# Side-chain swaps in a minibinder against an RNA 2',3'-cyclic phosphodiesterase

The target is the RNA 2',3'-cyclic phosphodiesterase from Psychrosphaera.

Target sequence: MQKNHSRYFIGLDLSSTDKLAIAHWRDKQIFAATDKPVPVENFHITLSFLGQVTQNKLEQLETLLDAISTQRVNTITNELGVFSKPKILYLGVELTPSLQQLAKQCLGVNGKLALPSPHEIYRPHITLNRKHAEAVPIMFEPPKLELNFTEFHLFESVSSSKQGKPPHYPKRMSFRLE

Starting binder: MIPLSKLTDEQAARRVRKMIKKYPGSEENLLKLAEYAREMAEKRAREGSPAARLYREVLREAEEAIRRVRQ

Predicted starting complex, target first:
């Protein structure tokens, strides 16, 4: 029986247009040399982190995610923020009723699979930079983007074989929203 | 985090000048600071504001820092 050491999360993928708008804005900002910008293709909104998932739980996971039936998700980007402990610069998004409903159902999957669940309040966001330790001025206002999602995904976090390269996030499963 | 758009022109210019001094060896950051100053100088000139001159001064300072890094 093959052990699966891969890490997984449930999330929303932004359109190419929205990803580029965020990247073009970020390219105009200054950062300390230690900042590690997230690759544009990796921009996403996490709904629930699952961590390591065994192969038999992956089969159960597919069934549980397929059973989620919620409306399409609409939200809007809001203000920038920093998570100080992990040193993350992020662009926040509004916790709209449709986003909250989907995120709550996704977190319920953690419980049903006996996977660790966070106790912190859900703070939806798009991670922009890692290793963000120095405050810098916001030179231009971040874009105000209306984000609309018709699908959600199971992403795998796959480490790069090359030292110093960021992970990539293949979509392993995709599920339609009403 | 304090966005420059929330500051007066004088306050924003002081912040940018501070950042030019903070990153004197970073051509990438200095180019971004110069672009901000250029855009603001042009915007204030279109509005007829005397702050256009202030941002042109900041732009000149960023360009001098860029020349030093390129030496």
């Amino acid at each position: 029986m093959q052990k699966n050491h891969s890490r997984y999360f449930i999330g929303l993928d932004l359109s190419s247009t929205d990803k580029l708008a965020i990247a073009h804005w970020r390219d105009k900002q200054i950062f300390a040399a230690t900042d590690k910008p997230v690759p544009v293709e990796n921009f996403h909104i996490t709904l629930s982190f699952l961590g390591q998932v065994t192969q038999n739980k992956l089969e159960q996971l597919e069934t549980l995610l397929d059973a989620i039936s919620t409306q399409r998700v609409n939200t809007i980007t809001n203000e920038l923020g920093v998570f100080s402990k992990p040193k993350i610069l992020y662009l926040g998004v509004e916790l709209t009723p449709s986003l909250q409903q989907l995120a709550k159902q996704c977190l319920g999957v953690n419980g049903k699979l006996a996977l660790p669940s966070p106790h912190e309040i859900y703070r939806p966001h798009i991670t922009l930079n890692r290793k963000h330790a120095e405050a810098v001025p916001i030179m231009f206002e971040p874009p105000k983007l209306e984000l609309n999602f018709t699908e959600f995904h199971l992403f795998e976090s796959v480490s790069s074989s090359k030292q110093g390269k960021p992970p990539h996030y293949p979509k392993r499963m995709s599920f339609r929203l009403e | 985090m304090i966005p420059l758009s929330k500051l007066t022109d004088e306050q924003a210019a002081r912040r940018v000048r501070k950042m030019i001094k903070k990153y004197p060896g970073s051509e990438e950051n200095l180019l971004k600071l110069a672009e901000y100053a250029r855009e603001m100088a042009e915007k204030r000139a279109r509005e007829g504001s005397p702050a256009a001159r202030l941002y042109r001064e900041v732009l000149r300072e960023a360009e001098e820092a860029i020349r030093r890094v390129r030496q």

All structures and binding effects here are computed predictions, not measurements.

## Trial 1: L4V/L33P/E39L

The binder's Leu4, in the N-terminal loop, rests on target Pro137 and Met139 and shares a backbone hydrogen bond with Ile138. In binder helix 2, Leu33 touches target Ile30 and Met139, while Glu39 touches target Phe140.

Predicted affinity decreases sharply, so the starting design remains the current lead. No reliable binding arrangement emerges. Proline may disrupt the helix, but its effect cannot be separated from the other swaps.

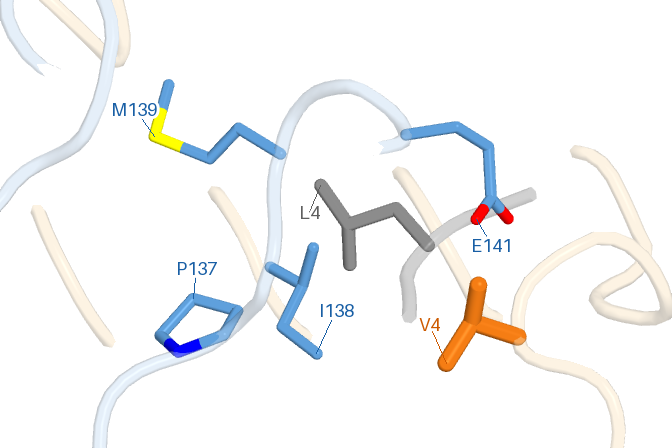
L4V overlaid on the earlier pose, with the old side chain gray, the new one orange and target Pro137, Ile138 and Met139 blue. Each close-up shows one of several predicted models, with close polar atoms joined by dashes; the discussion ignores those that don't recur across predictions.

## Trial 2: N29D

Asn29, in binder helix 2, lies against target Ile30 and hydrogen-bonds to the backbone of target Phe31.

The swap brings a predicted gain and joins the current lead. Asp29 keeps the Ile30 contact but loses the hydrogen bond. Elsewhere, binder Arg15 reaches target Pro137, binder Lys32 bonds to the backbone of target Asp27, and binder Glu35 forms a salt bridge with target Lys28. These additions may outweigh contacts lost by binder Met1, Pro3 and Lys22.

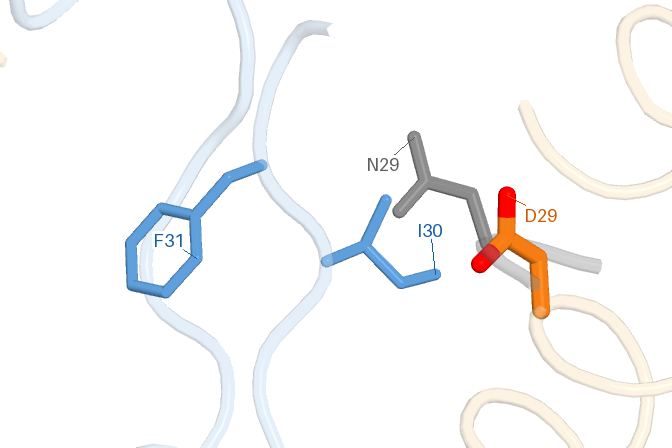
N29D beside target Ile30 and Phe31.

## Trial 3: M1V

The binder's first residue, Met1, touches target Val82 and Glu134, and its backbone hydrogen-bonds to the latter.

Predicted affinity is essentially unchanged, and the swap is not kept. Valine retains the Val82 contact and the hydrogen bond, suggesting that methionine's extra length adds little.

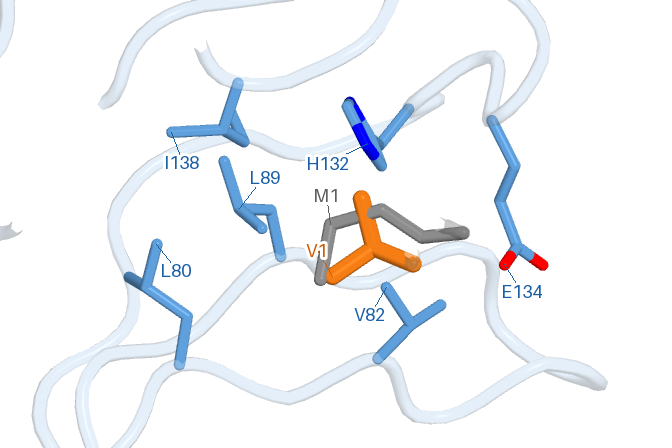
M1V near target Val82, Leu89 and Glu134.

## Trial 4: I2F/L4A/L33A

Binder Ile2 only grazes target Pro137, whereas Leu4 sits against the target's Pro137–Met139 stretch and Leu33 meets target Ile30.

A large predicted loss rules out this set. The variant has no dependable placement, perhaps because two alanines remove much of the nonpolar surface facing the target.

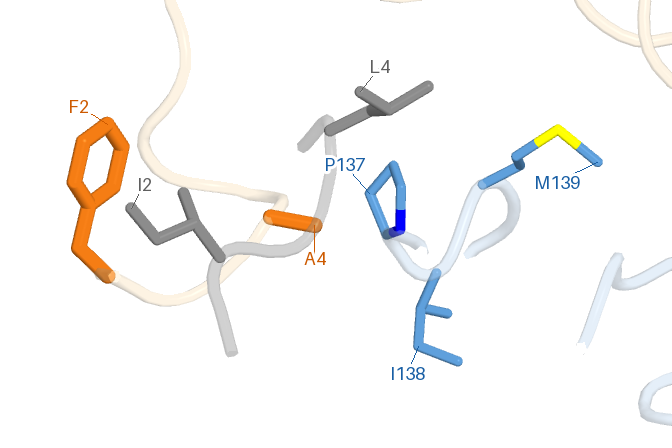
L4A and I2F overlaid on the earlier pose, with target Pro137, Ile138 and Met139.

## Trial 5: L4I/K32R/L33E

Along with Leu4, the binder's contact with target Pro137 and Met139, two helix 2 residues change. Lys32 hydrogen-bonds to the backbones of target Asp27 and Gln29 and lies along Lys28–Ile30. Binder Leu33 also touches Ile30.

Predicted affinity decreases steeply, and the current lead stands. The new contacts are uncertain. Placing charged glutamate against nonpolar Ile30 is one plausible cost.

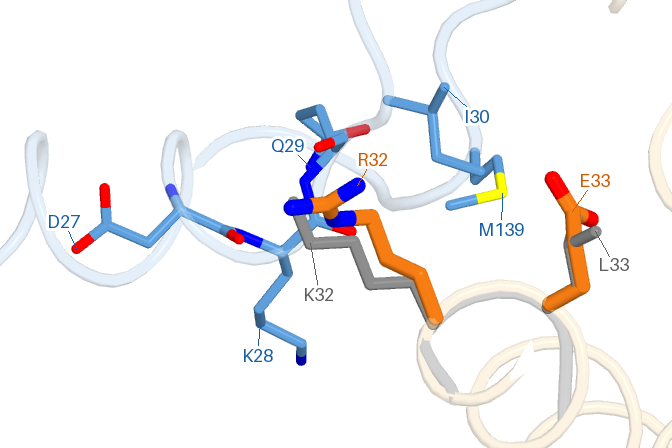
K32R and L33E overlaid on the earlier pose, with target Asp27–Ile30 and Met139.

## Trial 6: K6L/D29Y

Lys6, in the binder's opening loop, just brushes target Glu79, and binder Asp29 leans on target Ile30.

The result is a predicted loss, so neither swap is retained. Leu6 makes no consistent contact, while Tyr29 still touches Ile30. These contacts do not explain the decrease.

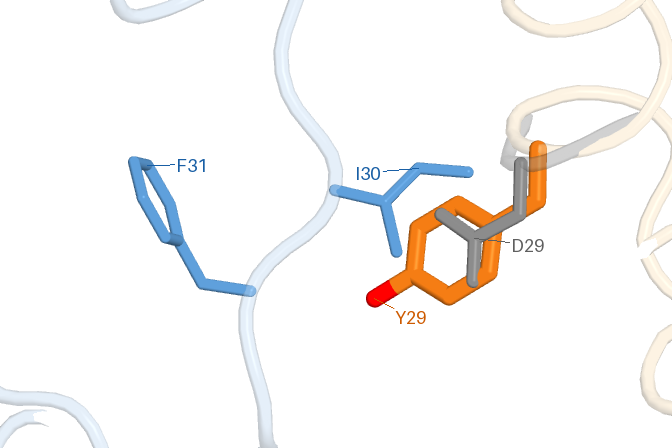
D29Y beside target Ile30 and Phe31.

## Trial 7: L4I/R15K/K32A

All three original binder residues hydrogen-bond to the target's backbone: Leu4 at Ile138, Arg15 at Ala135, and Lys32 at Asp27 and Gln29. Arg15, in helix 1, also touches target Pro137.

This combination is dropped after a large predicted loss. Its binding geometry is unresolved, but alanine cannot reproduce lysine's side-chain hydrogen bonds, which may contribute.

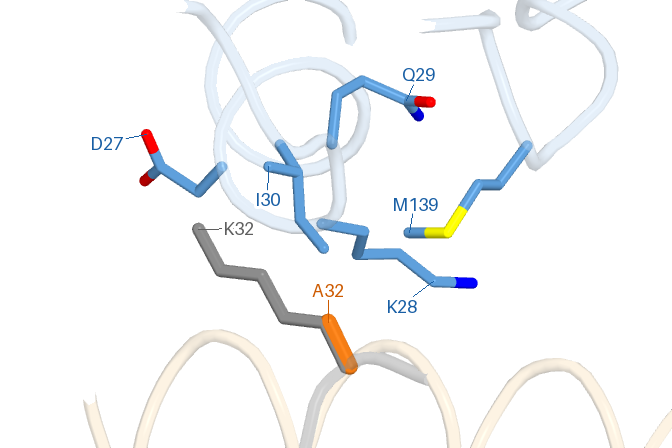
K32A overlaid on the earlier pose, with target Asp27–Ile30.

## Trial 8: K32R/E35K/E39S

In binder helix 2, Lys32 bonds to the target's backbone, while Glu35 and Glu39 each form a salt bridge with target Lys28 and touch Phe140.

Predicted affinity decreases greatly, leaving the current lead in place. No trustworthy complex results. Removing both acids and adding a positive charge near Lys28 could turn attraction into repulsion, although arginine at binder position 32 may also fit poorly.

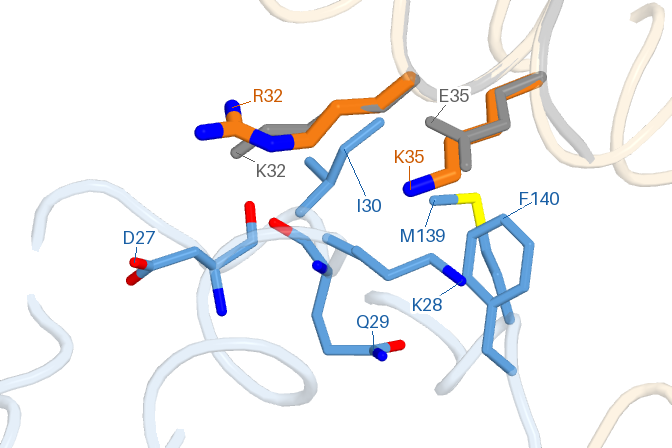
K32R and E35K overlaid on the earlier pose, with target Asp27–Ile30 and Phe140.

## Trial 9: D29E/K32Q/L33W

Binder Asp29, Lys32 and Leu33 all gather around target Ile30.

The predicted loss is large, and the swaps are discarded. Where the variant would sit is unclear. Tryptophan may crowd this cluster, and the shorter, neutral glutamine may miss lysine's backbone partners.

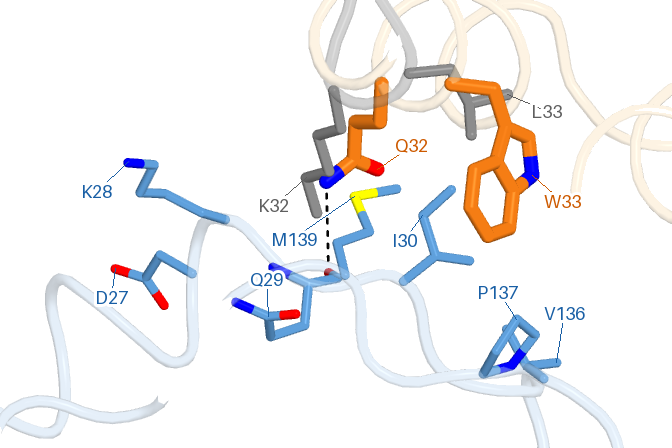
K32Q and L33W with target Asp27–Ile30, Pro137 and Met139.

## Trial 10: I2V/L4A/R15Q

Binder Ile2, Leu4 and Arg15 all touch target Pro137, Ile2 only faintly. The latter two also hydrogen-bond to the backbone of that target loop.

Predicted affinity decreases markedly, so nothing carries forward. The variant finds no convincing position, possibly because three smaller side chains leave Pro137 poorly covered.

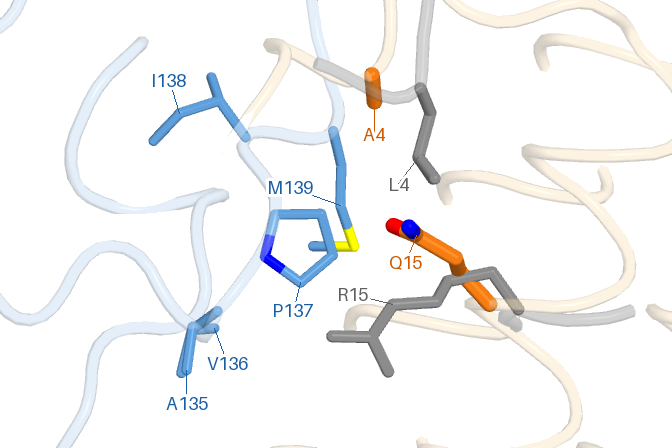
L4A and R15Q beside target Ala135–Met139.

## Trial 11: M1V/I2F/P3L

At the binder's N-terminus, Met1 contacts target Val82 and Glu134, while Ile2 and Pro3 merely skim target Pro137 and Ile138, respectively.

Predicted affinity increases, and all three swaps join N29D in the current lead. Val1 lies across target Leu80, Gly81 and Val82. Phe2 rests on target Pro137 and forms a backbone-to-backbone hydrogen bond with Ile138, while Leu3 meets target Ile138 and Glu141.

Fuller packing and added backbone pairing probably help. Since M1V alone is neutral, the gain seems to need at least one of the other swaps.

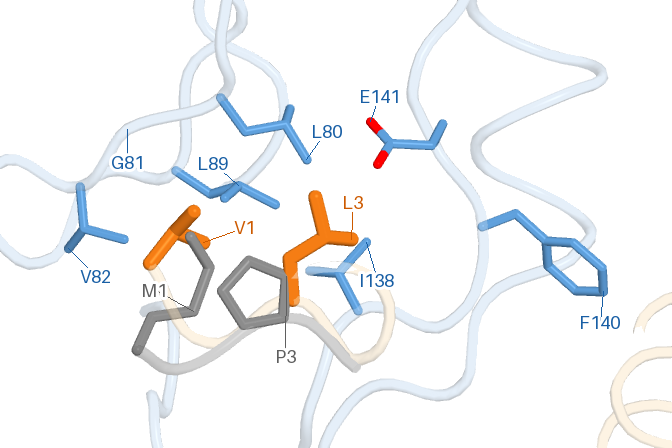
M1V and P3L with target Leu80–Val82, Ile138 and Glu141.

## Trial 12: L3F/L4T/L33Y

Three binder leucines change: Leu3 contacts target Ile138 and Glu141, Leu4 covers target Pro137 and Met139, and Leu33 meets target Ile30.

A heavy predicted loss keeps the leucines in place. No contacts can be assigned reliably. Threonine may be too short and polar for its site, or tyrosine too bulky.

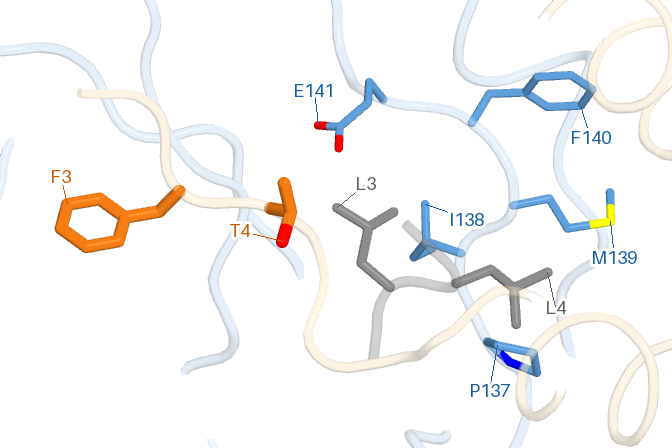
L3F and L4T overlaid on the earlier pose, with target Pro137–Glu141.

## Trial 13: L4W/Y36S/E39D

Binder Leu4 and Tyr36 both touch target Met139. Tyr36 and its helix 2 neighbor Glu39 contact target Phe140, and Glu39 also pairs with target Lys28.

Predicted affinity decreases substantially, and the set is rejected. The bound arrangement is uncertain, but tryptophan could overfill leucine's space while serine strips away aromatic packing.

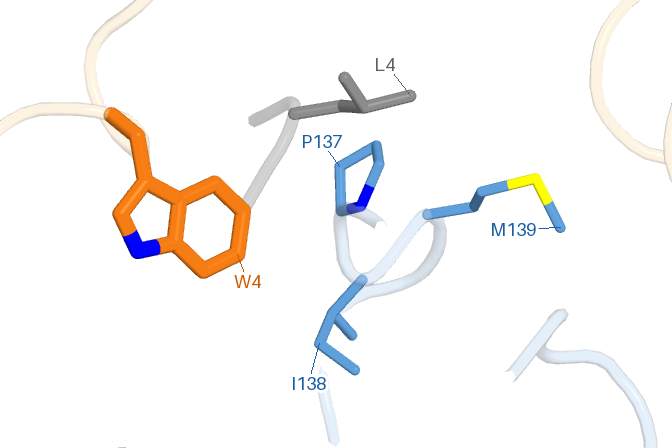
L4W overlaid on the earlier pose, with target Pro137, Ile138 and Met139.

## Trial 14: L33I/E35L

On binder helix 2, Leu33 touches target Ile30, and Glu35 makes a salt bridge with target Lys28.

The pair yields a predicted gain and enters the current lead. Ile33 keeps the Ile30 contact, while Leu35 lies against target Lys28 and Phe140. The salt bridges from binder positions 35 and 39 both disappear. Nonpolar packing on lysine's carbon chain and the phenyl ring may more than compensate, though neither swap is tested alone.

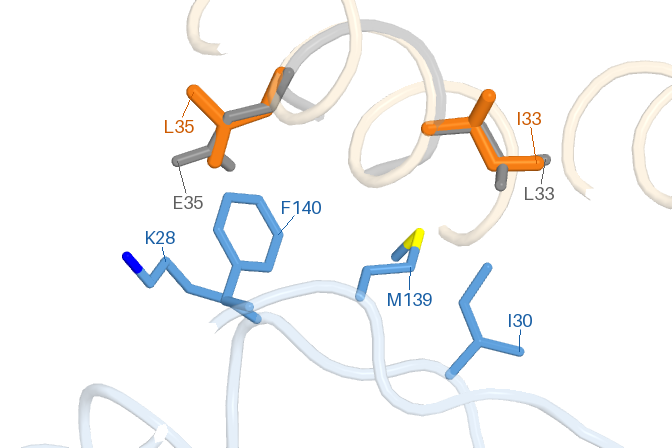
E35L and L33I with target Lys28, Ile30, Met139 and Phe140.

## Trial 15: L3F/I33V

Binder Leu3 rests on target Ile138, and binder Ile33 on target Ile30.

Predicted affinity decreases, so the current lead is unchanged. Phe3 reaches target Leu80, Ile138, Glu141 and Pro142, but Val33 hardly reaches target Ile30 or Met139. Binder Tyr23 gains contact with Ile30, while binder Ser5 loses its packing against Glu141. Looser packing at position 33 may outweigh phenylalanine's wider reach, or the ring may itself unsettle the loop.

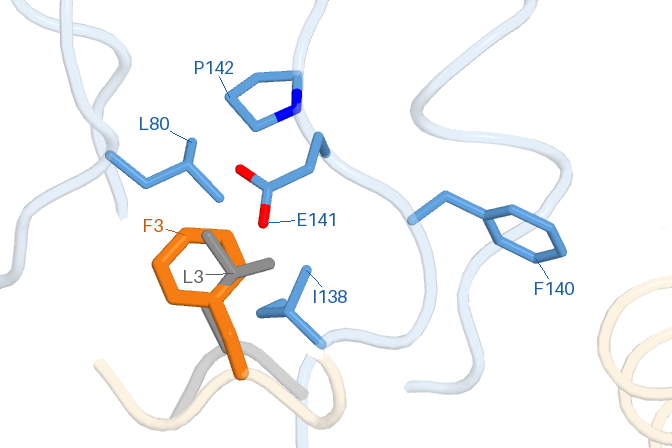
L3F with target Leu80, Ile138, Glu141 and Pro142.

## The resulting design: M1V/I2F/P3L/N29D/L33I/E35L

The best design comes from trial 14, with a large predicted gain over the start.

Final binder: VFLLSKLTDEQAARRVRKMIKKYPGSEEDLLKIALYAREMAEKRAREGSPAARLYREVLREAEEAIRRVRQ

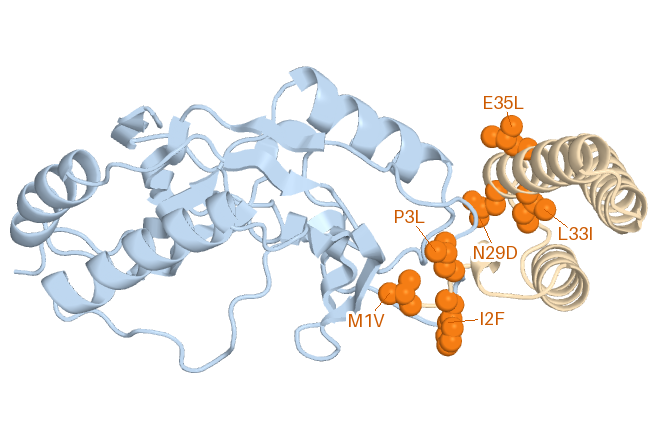
The final complex, with the target pale blue, the binder pale orange and side chains that differ from the start as orange spheres.

## What this target wants from a binder

The predictions favor nonpolar packing supported by hydrogen bonds to the target's backbone. In the binder's opening loop, Val1 covers target Leu80–Val82, while Phe2, Leu3 and Leu4 line target Pro137–Met139, with Phe2 and Leu4 bonding to the Ile138 backbone. Binder Arg15 and Met19 add packing on Pro137, and binder Arg15 and Ser5 hydrogen-bond to target Ala135 and Glu141, respectively.

On binder helix 2, the favored residues around target Ile30 are aspartate at 29, lysine at 32 to reach the target's backbone, and isoleucine or leucine at 33. Hydrophobic Leu35 and aromatic Tyr36 cover target Phe140, with no apparent need for salt bridges to target Lys28. Only N29D shows a predicted gain in isolation.

The predictions argue for keeping binder Leu4 and Lys32: every variant that changes either, even conservatively, shows a large predicted loss. They also discourage small, charged, aromatic or proline residues at binder position 33, a positive charge at 35 and a small residue at 36. Each of these cautions comes from combined swaps, so the cost of any single one remains an inference.